Substitutions in a nanobody against a clostridial HTH protein

Our target was an HTH domain-containing protein from Clostridium.

Target sequence: MVSTNLHYADDILRENIQGLAKNYKIELNTLSKMLGVNYIWLKDFMDKKVHLNIHFFNRMHLGENYKSTDDSANAPNALWFSHVISMLYDGIDTISEDSRVKAIIDGLTMNYAMSYESIALYSSLSLNDVESFMTDTNSISFEKKYKLAVATLFLHYLLKKEPNYDFTKAEGND

Starting nanobody, numbered sequentially like the target: EVQLVESGGGLVQAGGSLRLSCVASGISFSFYTRAWYRQPPGNERDWVATISPKFSIYADSVKGRFTVSRDNAKNTLYLQMNSLEPEDTATYYCWDFRFDIWGQGTLVTVSS

The predicted pose of the binder on its target:
């Protein structure tokens, strides 16, 4: 029972990773750098020498006190790895452009306590424009959506701290 | 603020079924990874199931008996629990990956 559920998830993720190379030109070395995942572990995962440890889906253990039962020193957090690979492969086709902008705005408000008024000012939009977009994304024009997207992307980029060394910790989950 | 509210817990006989709900509010819901965890009385919180955009993964102890699903239009995550056993007695929590937030939990008690 354990091995069946674990192998199924592994095989889906391996197919997705192969698809990143085929469909998005993201080779394994590039993926390793993008995710901050050890290249040797990633190679061994693709070669089926190691498996995703499903027991590390417990968020409470993610950077603190958990141990991998397989290859713990180099293994990424299983929940995070599954999420990011799935989003890289399928996210662009399953998440609308408007929903992606809403997600950035949610991040700015939740992580930095930015107000919609501040976001509106950075976007050269009214407060009402931002409030309307968050309620119904089709309530504002594509021109306004573009302004909102570019400004919020700029804010997200600027405020996200450059990783000094290890980007795979909790920040990768945000 | 993002809030997660679990419901659907209660007392059930062994072999019975329950359906838990987790309603999210205050965010754009639906495409992010969500999970169910449970905390048996006097024990640590254990992972139960995770739903991602493409698949669902289950802890070995619940595979084949529990099913996680979601309704994006209602911002709701579900846990269908069948063939319940006394060992399933726990407070069940919904968890959001992106903001690392938890609901307050819903108690499930499975009697012999």
């Amino acid at each position: 029972m354990v091995s069946t559920n674990l192998h199924y998830a592994d095989d889906i993720l391996r197919e997705n990773i192969q698809g990143l190379a085929k469909n998005y030109k993201i080779e394994l070395n590039t993926l390793s750098k993008m995710l901050g995942v050890n290249y040797i572990w990633l190679k061994d995962f693709m070669d089926k020498k190691v498996h995703l440890n499903i027991h590390f889906f417990n968020r409470m253990h993610l950077g603190e006190n958990y141990k991998s039962t397989d290859d713990s020193a180099n293994a990424p957090n299983a929940l995070w790895f599954s999420h990011v690979i799935s989003m890289l492969y399928d996210g662009i086709d399953t998440i609308s452009e408007d929903s992606r902008v809403k997600a950035i705005i949610d991040g700015l408000t939740m992580n930095y306590a930015m107000s919609y008024e501040s976001i509106a000012l950075y976007s050269s939009l009214s407060l009402n424009d931002v409030e309307s977009f968050m309620t119904d994304t089709n309530s504002i024009s594509f021109e306004k959506k573009y302004k909102l997207a570019v400004a919020t992307l700029f804010l997200h980029y600027l405020l996200k701290k450059e990783p000094n060394y290890d980007f795979t910790k909790a920040e990768g989950n945000d | 603020e993002v809030q997660l509210v679990e419901s659907g817990g209660g007392l059930v006989q062994a072999g019975g079924s329950l359906r838990l709900s987790c309603v999210a509010s205050g965010i754009s819901f639906s495409f992010y990874t969500r999970a169910w965890y449970r905390q048996p009385p006097g024990n640590e919180r254990d992972w139960v199931a995770t739903i991602s955009p493409k698949f669902s993964i289950y802890a070995d102890s619940v595979k084949g008996r529990f099913t996680v699903s979601r309704d994006n239009a209602k911002n709701t995550l579900y846990l269908q629990m069948n063939s319940l056993e006394p060992e399933d007695t726990a407070t069940y929590y919904c968890w959001d990956f992106r903001f690392d937030i938890w609901g307050q939990g819903t108690l499930v008690t499975v009697s012999s």

Every structure and outcome here was a computer prediction, and none was measured at the bench.

We began with Thr33→Ile, Arg98→Tyr and Phe99→Thr in the binder. Thr33 had hydrogen-bonded to the target's His83, Arg98 to its Ala103 backbone, and Phe99 had rested on its Asp106, Gly107 and Met110. In silico, the trio lowered affinity sharply. No reliable pose emerged, so we could not tell which loss mattered.

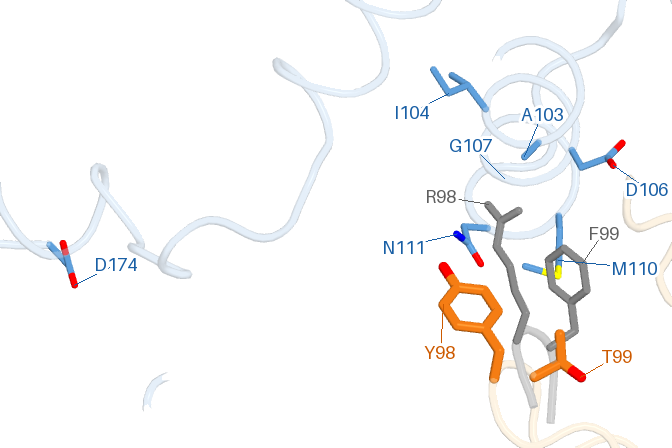
Arg98→Tyr and Phe99→Thr near target Ala103, Asp106 and Met110, with old side chains gray, new ones orange and target residues blue. The close-ups each come from a single predicted structure, whose polar contacts are dashed; only those that persist from model to model count as bonds in the text.

Next came Phe55→Gln, Ser56→Lys and Arg98→Phe. Phe55 had leaned on the target's Ala9, Ile12 and Leu13, Ser56 had no regular partner, and Arg98 had held target Ala103. Compared with the running best, still our starting design, this variant was predicted to reduce affinity greatly. Its placement was uncertain. Polar glutamine might suit that greasy patch poorly, but it was not tested alone.

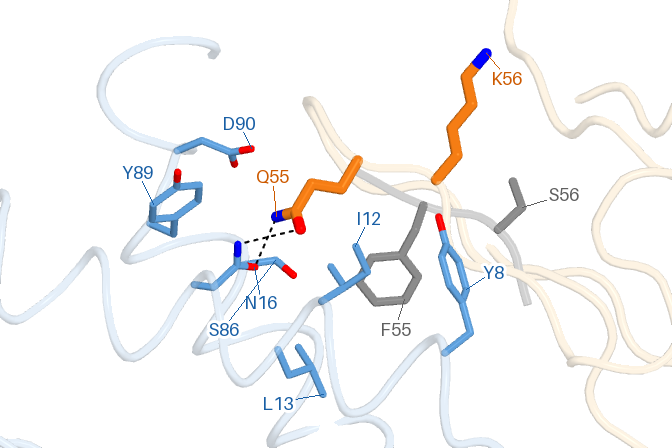
Phe55→Gln and Ser56→Lys near target Ile12 and Leu13.

Then we took Ser28→Asn. This CDR1 serine had touched the target's Lys102 and hydrogen-bonded to its Asp106. The substitution was likely neutral for binding, and was not kept. Asparagine stayed against Lys102 and bonded to target Ser99 instead, while binder Lys54 picked up target Ile12. Perhaps one polar partner was about as good as another.

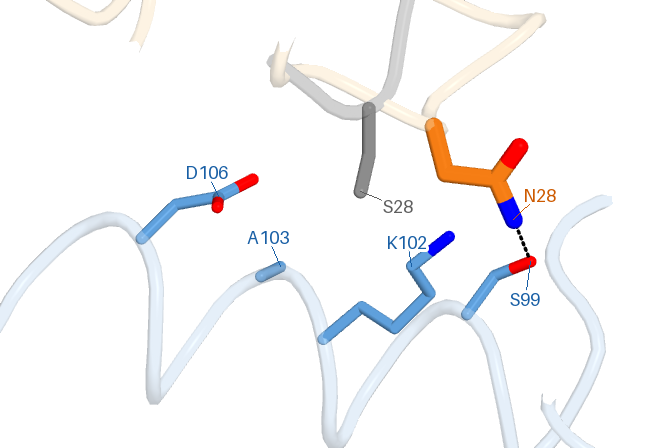
Ser28→Asn with target Ser99, Lys102 and Asp106.

Another variant combined Phe31→Leu, Tyr58→Trp and Asp100→Leu. Phe31 had covered the target's Met87, Ile95 and Ala103, Tyr58's backbone had bonded to target Asn5, and Asp100 had formed a salt bridge with target Arg59. This variant lost much of its predicted affinity, and its pose was unresolved. Leucine could not form that salt bridge, which was one possible cause.

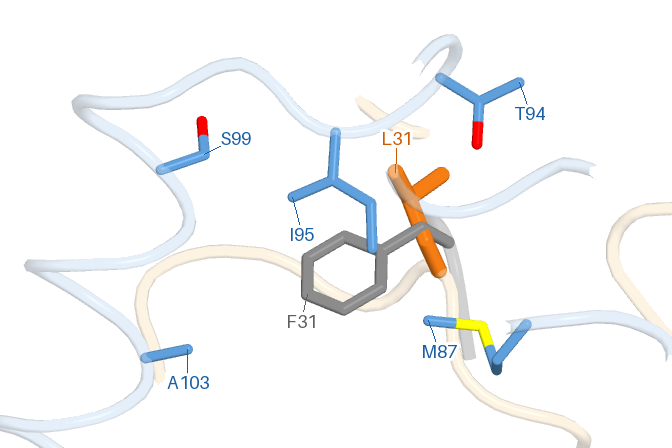
Phe31→Leu near target Met87, Ile95 and Ala103.

We turned to Thr33→Tyr, Ser56→Tyr and Arg98→Phe. These replaced the hydrogen-bond partners of target His83 and Ala103, along with an unengaged serine. For predicted binding, the set was strongly detrimental. The added rings may have crowded the interface, though we had no trustworthy structure to check.

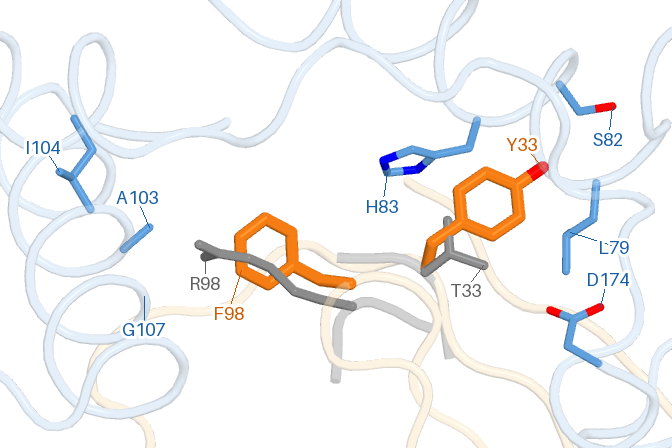
Thr33→Tyr and Arg98→Phe near target His83 and Ala103.

Now consider Ser28→Gly, Thr33→Arg and Phe99→Leu. The old residues had engaged the target's Asp106, His83 and Met110, respectively, among their neighbors. One would expect this variant to bind far more weakly than the running best. It found no dependable pose. Glycine lacked serine's hydroxyl and arginine was much longer than threonine, but we could not separate the effects.

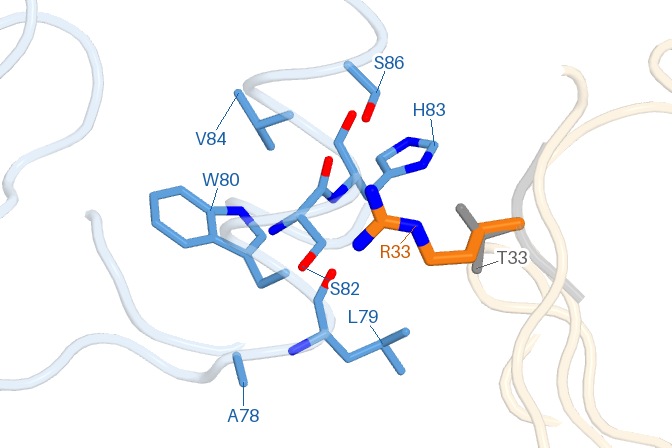
Thr33→Arg near target Leu79 and His83, with the variant superimposed on the earlier pose.

Tyr32→Phe, Trp95→Asn and Phe97→Ile followed. Tyr32 had lain against target His83, while in CDR3, Trp95 had met target Arg59 and Leu79, and Phe97 target Leu79, Trp80 and His83. In silico, affinity fell steeply, and the binder could not be placed with confidence. Stripping the large rings from around Leu79 was a plausible reason.

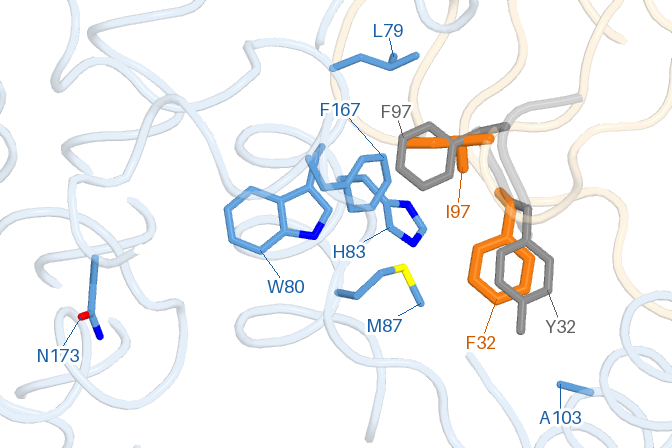
Phe97→Ile and Tyr32→Phe near target Leu79, Trp80 and His83.

We then tried Tyr32→Leu, Thr33→Tyr and Lys54→Arg. Tyr32 and Thr33 had both contacted target His83, and Lys54 had formed a salt bridge with target Asp90. Compared with the running best, the combination was predicted to reduce affinity. The pose was again doubtful. Arginine preserved the charge, so suspicion fell, without proof, on the changes beside His83.

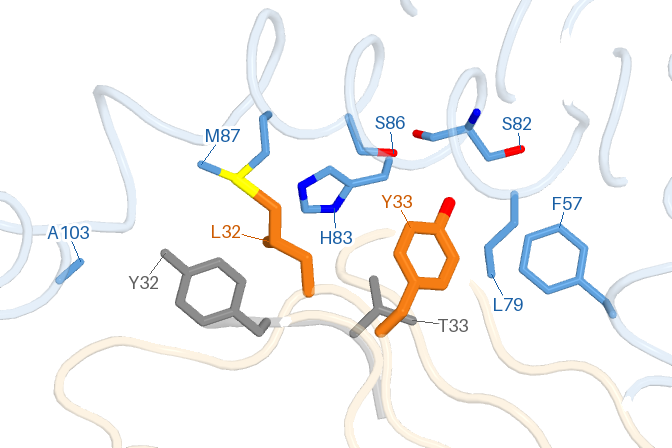
Thr33→Tyr and Tyr32→Leu around target His83.

Ile27→Met altered a CDR1 residue that had only grazed the target's Asp106. It was likely neutral for binding, and the running best stood. Methionine made the same faint contact, suggesting that this position contributed little.

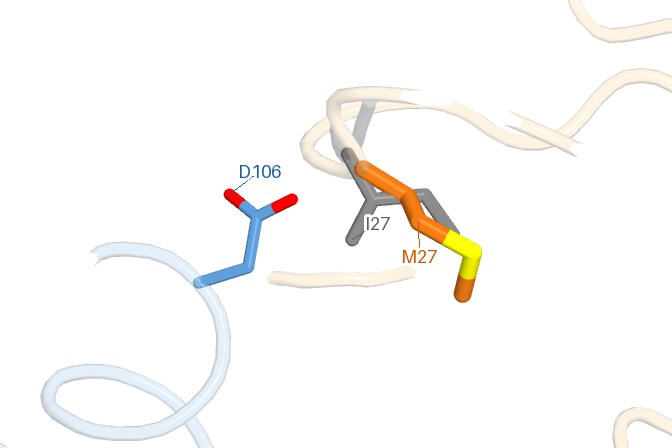
Ile27→Met beside target Asp106.

Asp100→Leu then came by itself, replacing the CDR3 partner of target Arg59. In the prediction, this variant lost a great deal of affinity and had no settled pose. Here we could name the substitution responsible, probably because it removed the negative charge facing that arginine. It might also have accounted for the earlier triple containing it.

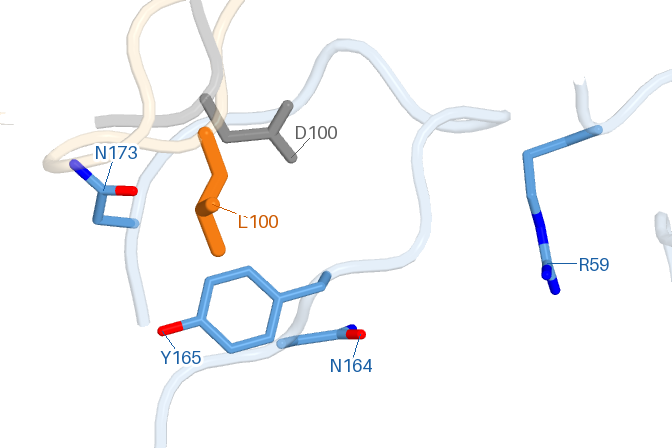
Asp100→Leu near target Arg59.

Next was Arg98→Asn, at the CDR3 residue that had touched target Ala103 and bonded to its backbone. For predicted binding, it was beneficial, and this became the running best. Curiously, asparagine made no lasting target contact. Instead, binder Val2, Phe31 and Lys54 reached target Asp106, Thr94 and Ile12, respectively, while binder Phe99 left target Gly107. A shorter, uncharged side chain may have let the surrounding loops settle. Tyrosine and phenylalanine here had appeared only alongside other changes, so their own effects remained unknown.

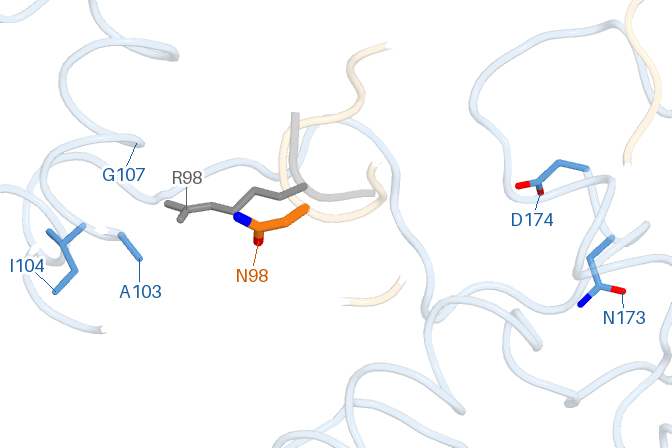
Arg98→Asn near target Ala103 and Gly107.

Onto that design went Ser28→Gln, Ile57→Tyr and Phe97→Ala. Ser28 had bonded to target Asp106, Ile57 had nestled among target Asn5, Ile54 and Phe57, and Phe97 had touched target Leu79, Trp80, His83 and Phe167. One would expect this variant to bind much more weakly. No credible pose was found. Alanine may have left a hollow, or tyrosine may have overfilled its site.

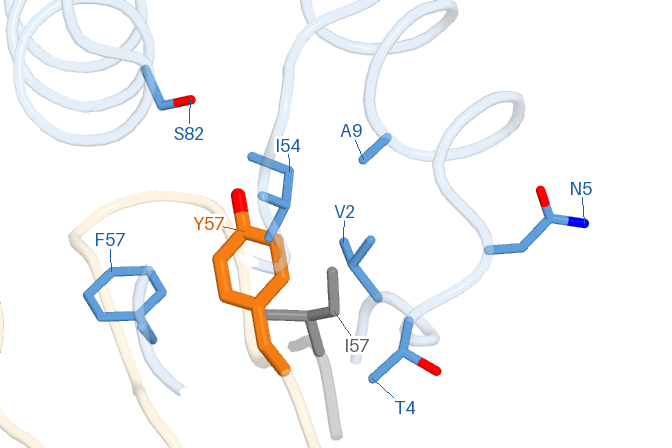
Ile57→Tyr near target Asn5, Ile54 and Phe57.

We moved to Tyr32→Phe, Thr50→Val and Phe55→Gly. Tyr32 had contacted target His83 and Met87, Thr50 had brushed target Leu79, and Phe55 had spread across target Tyr8, Ala9, Ile12, Leu13, Phe57 and Ser82. In silico, these substitutions lowered affinity severely and left the pose undetermined. Deleting the well-surrounded ring at 55 seemed the likeliest cause.

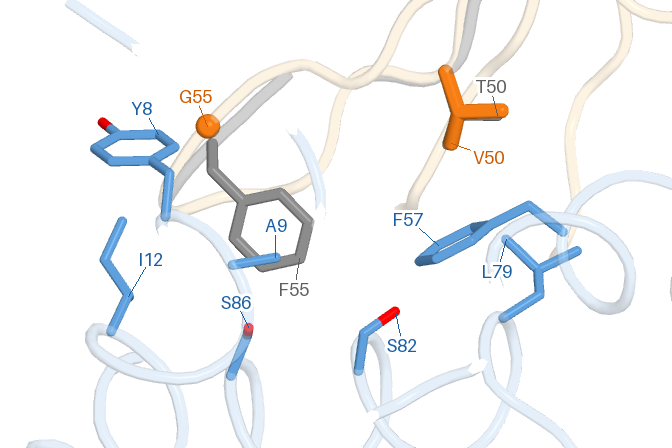
Phe55→Gly and Thr50→Val near target Ile12, Phe57 and Leu79, with the variant superimposed on the earlier pose.

Then came Ser28→Thr, Tyr32→Phe and Ser52→Phe. Ser28 had touched target Lys102, Ala103 and Asp106, Tyr32 had met target His83 and Met87, and Ser52, in CDR2, had just skimmed target Ser86. Compared with the running best, the set was predicted to enhance affinity, and all three were carried forward.

The binder shifted. Phe52 lay against target Ser82, His83 and Ser86, Phe32 moved to target Thr94 and Ile95, and Thr28 retained only target Lys102. Binder Pro53 gained target Met87 and binder Tyr37 bonded to the target's Phe57 backbone, while the contacts that had arrived with Asn98 dropped away. The ring at 52 may have filled unused space along the helix, though no substitution could claim sole credit. Phe32, present in two weaker variants, was evidently acceptable in this company.

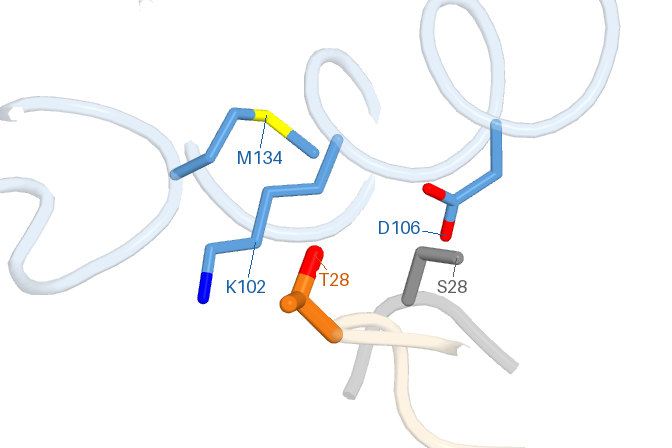
Ser28→Thr near target Lys102 and Asp106, with the two binders superimposed.

From there we tried Ser30→Gly, Phe31→Gly and Ser56→Thr. In the shifted pose, neither Ser30 nor Phe31 had a steady partner, and Ser56 only grazed target Tyr8. The combination was likely beneficial for binding, and became the running best. Both glycines lightly touched target Ile95, and Thr56 still grazed Tyr8. Binder Thr28 gained target Ser99 and a hydrogen bond to target Asp106, binder Asp46 bonded to target Asn58, and binder Phe29 left target Ala103. Perhaps the glycines let CDR1 relax against the surface.

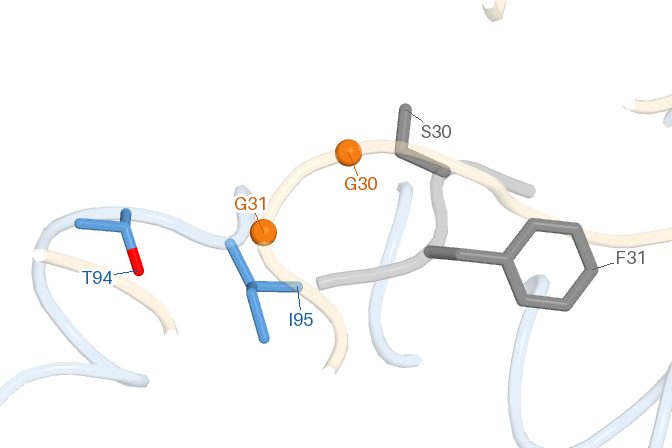
Phe31→Gly and Ser30→Gly near target Thr94 and Ile95, with the two binders superimposed.

Gly31→Gln replaced a residue in faint contact with target Met87, Thr94 and Ile95. This variant roughly kept its predicted affinity, and was not adopted. Glutamine rested on Thr94, but binder Phe97 lost target Trp80, and the two changes may have cancelled.

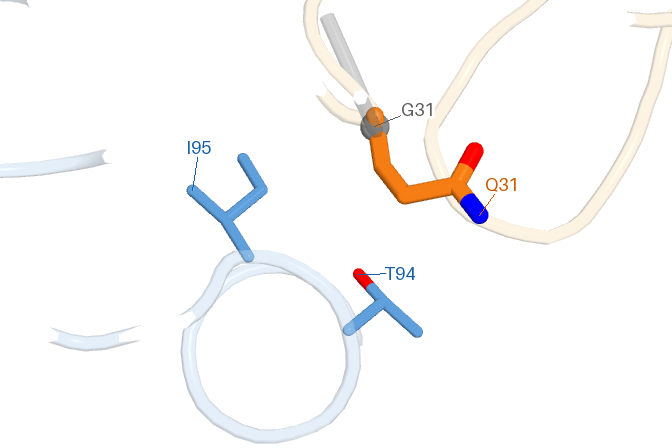
Gly31→Gln beside target Thr94 and Ile95.

The best design overall therefore carried Ser28→Thr, Ser30→Gly, Phe31→Gly, Tyr32→Phe, Ser52→Phe, Ser56→Thr and Arg98→Asn. It was predicted to bind far better than the start, with a confidently modelled interface.

Its sequence was: EVQLVESGGGLVQAGGSLRLSCVASGITFGGFTRAWYRQPPGNERDWVATIFPKFTIYADSVKGRFTVSRDNAKNTLYLQMNSLEPEDTATYYCWDFNFDIWGQGTLVTVSS

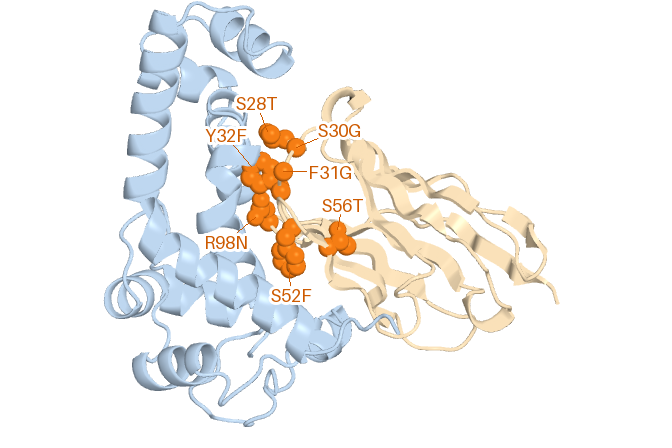
The final complex, with the target pale blue, the binder pale orange and side chains differing from the start as orange spheres.

So what did this target want? The predictions favored aromatic rings along its helices: binder Phe52, Trp95 and Phe97 around target Leu79 and His83, Phe55 on target Ile12, and Phe99 on target Met110. Binder Phe32 ended up covering target Met87, Ile95 and Ala103, the patch first held by Phe31, and binder Ile57 supplied nonpolar contact with target Ala9 and Phe57. Small hydroxyl side chains suited binder positions 28 and 33, facing target Asp106 and His83. Short, neutral asparagine was favored over arginine at 98, and position 31 came to need no ring.

The clearest thing to avoid was leucine in place of binder Asp100, although the salt bridge no longer featured in the final interface. The predictions also argued against replacing Thr33 or giving up the rings at 55, 95, 97 and 99, but those warnings were softer, since each came only from combined substitutions.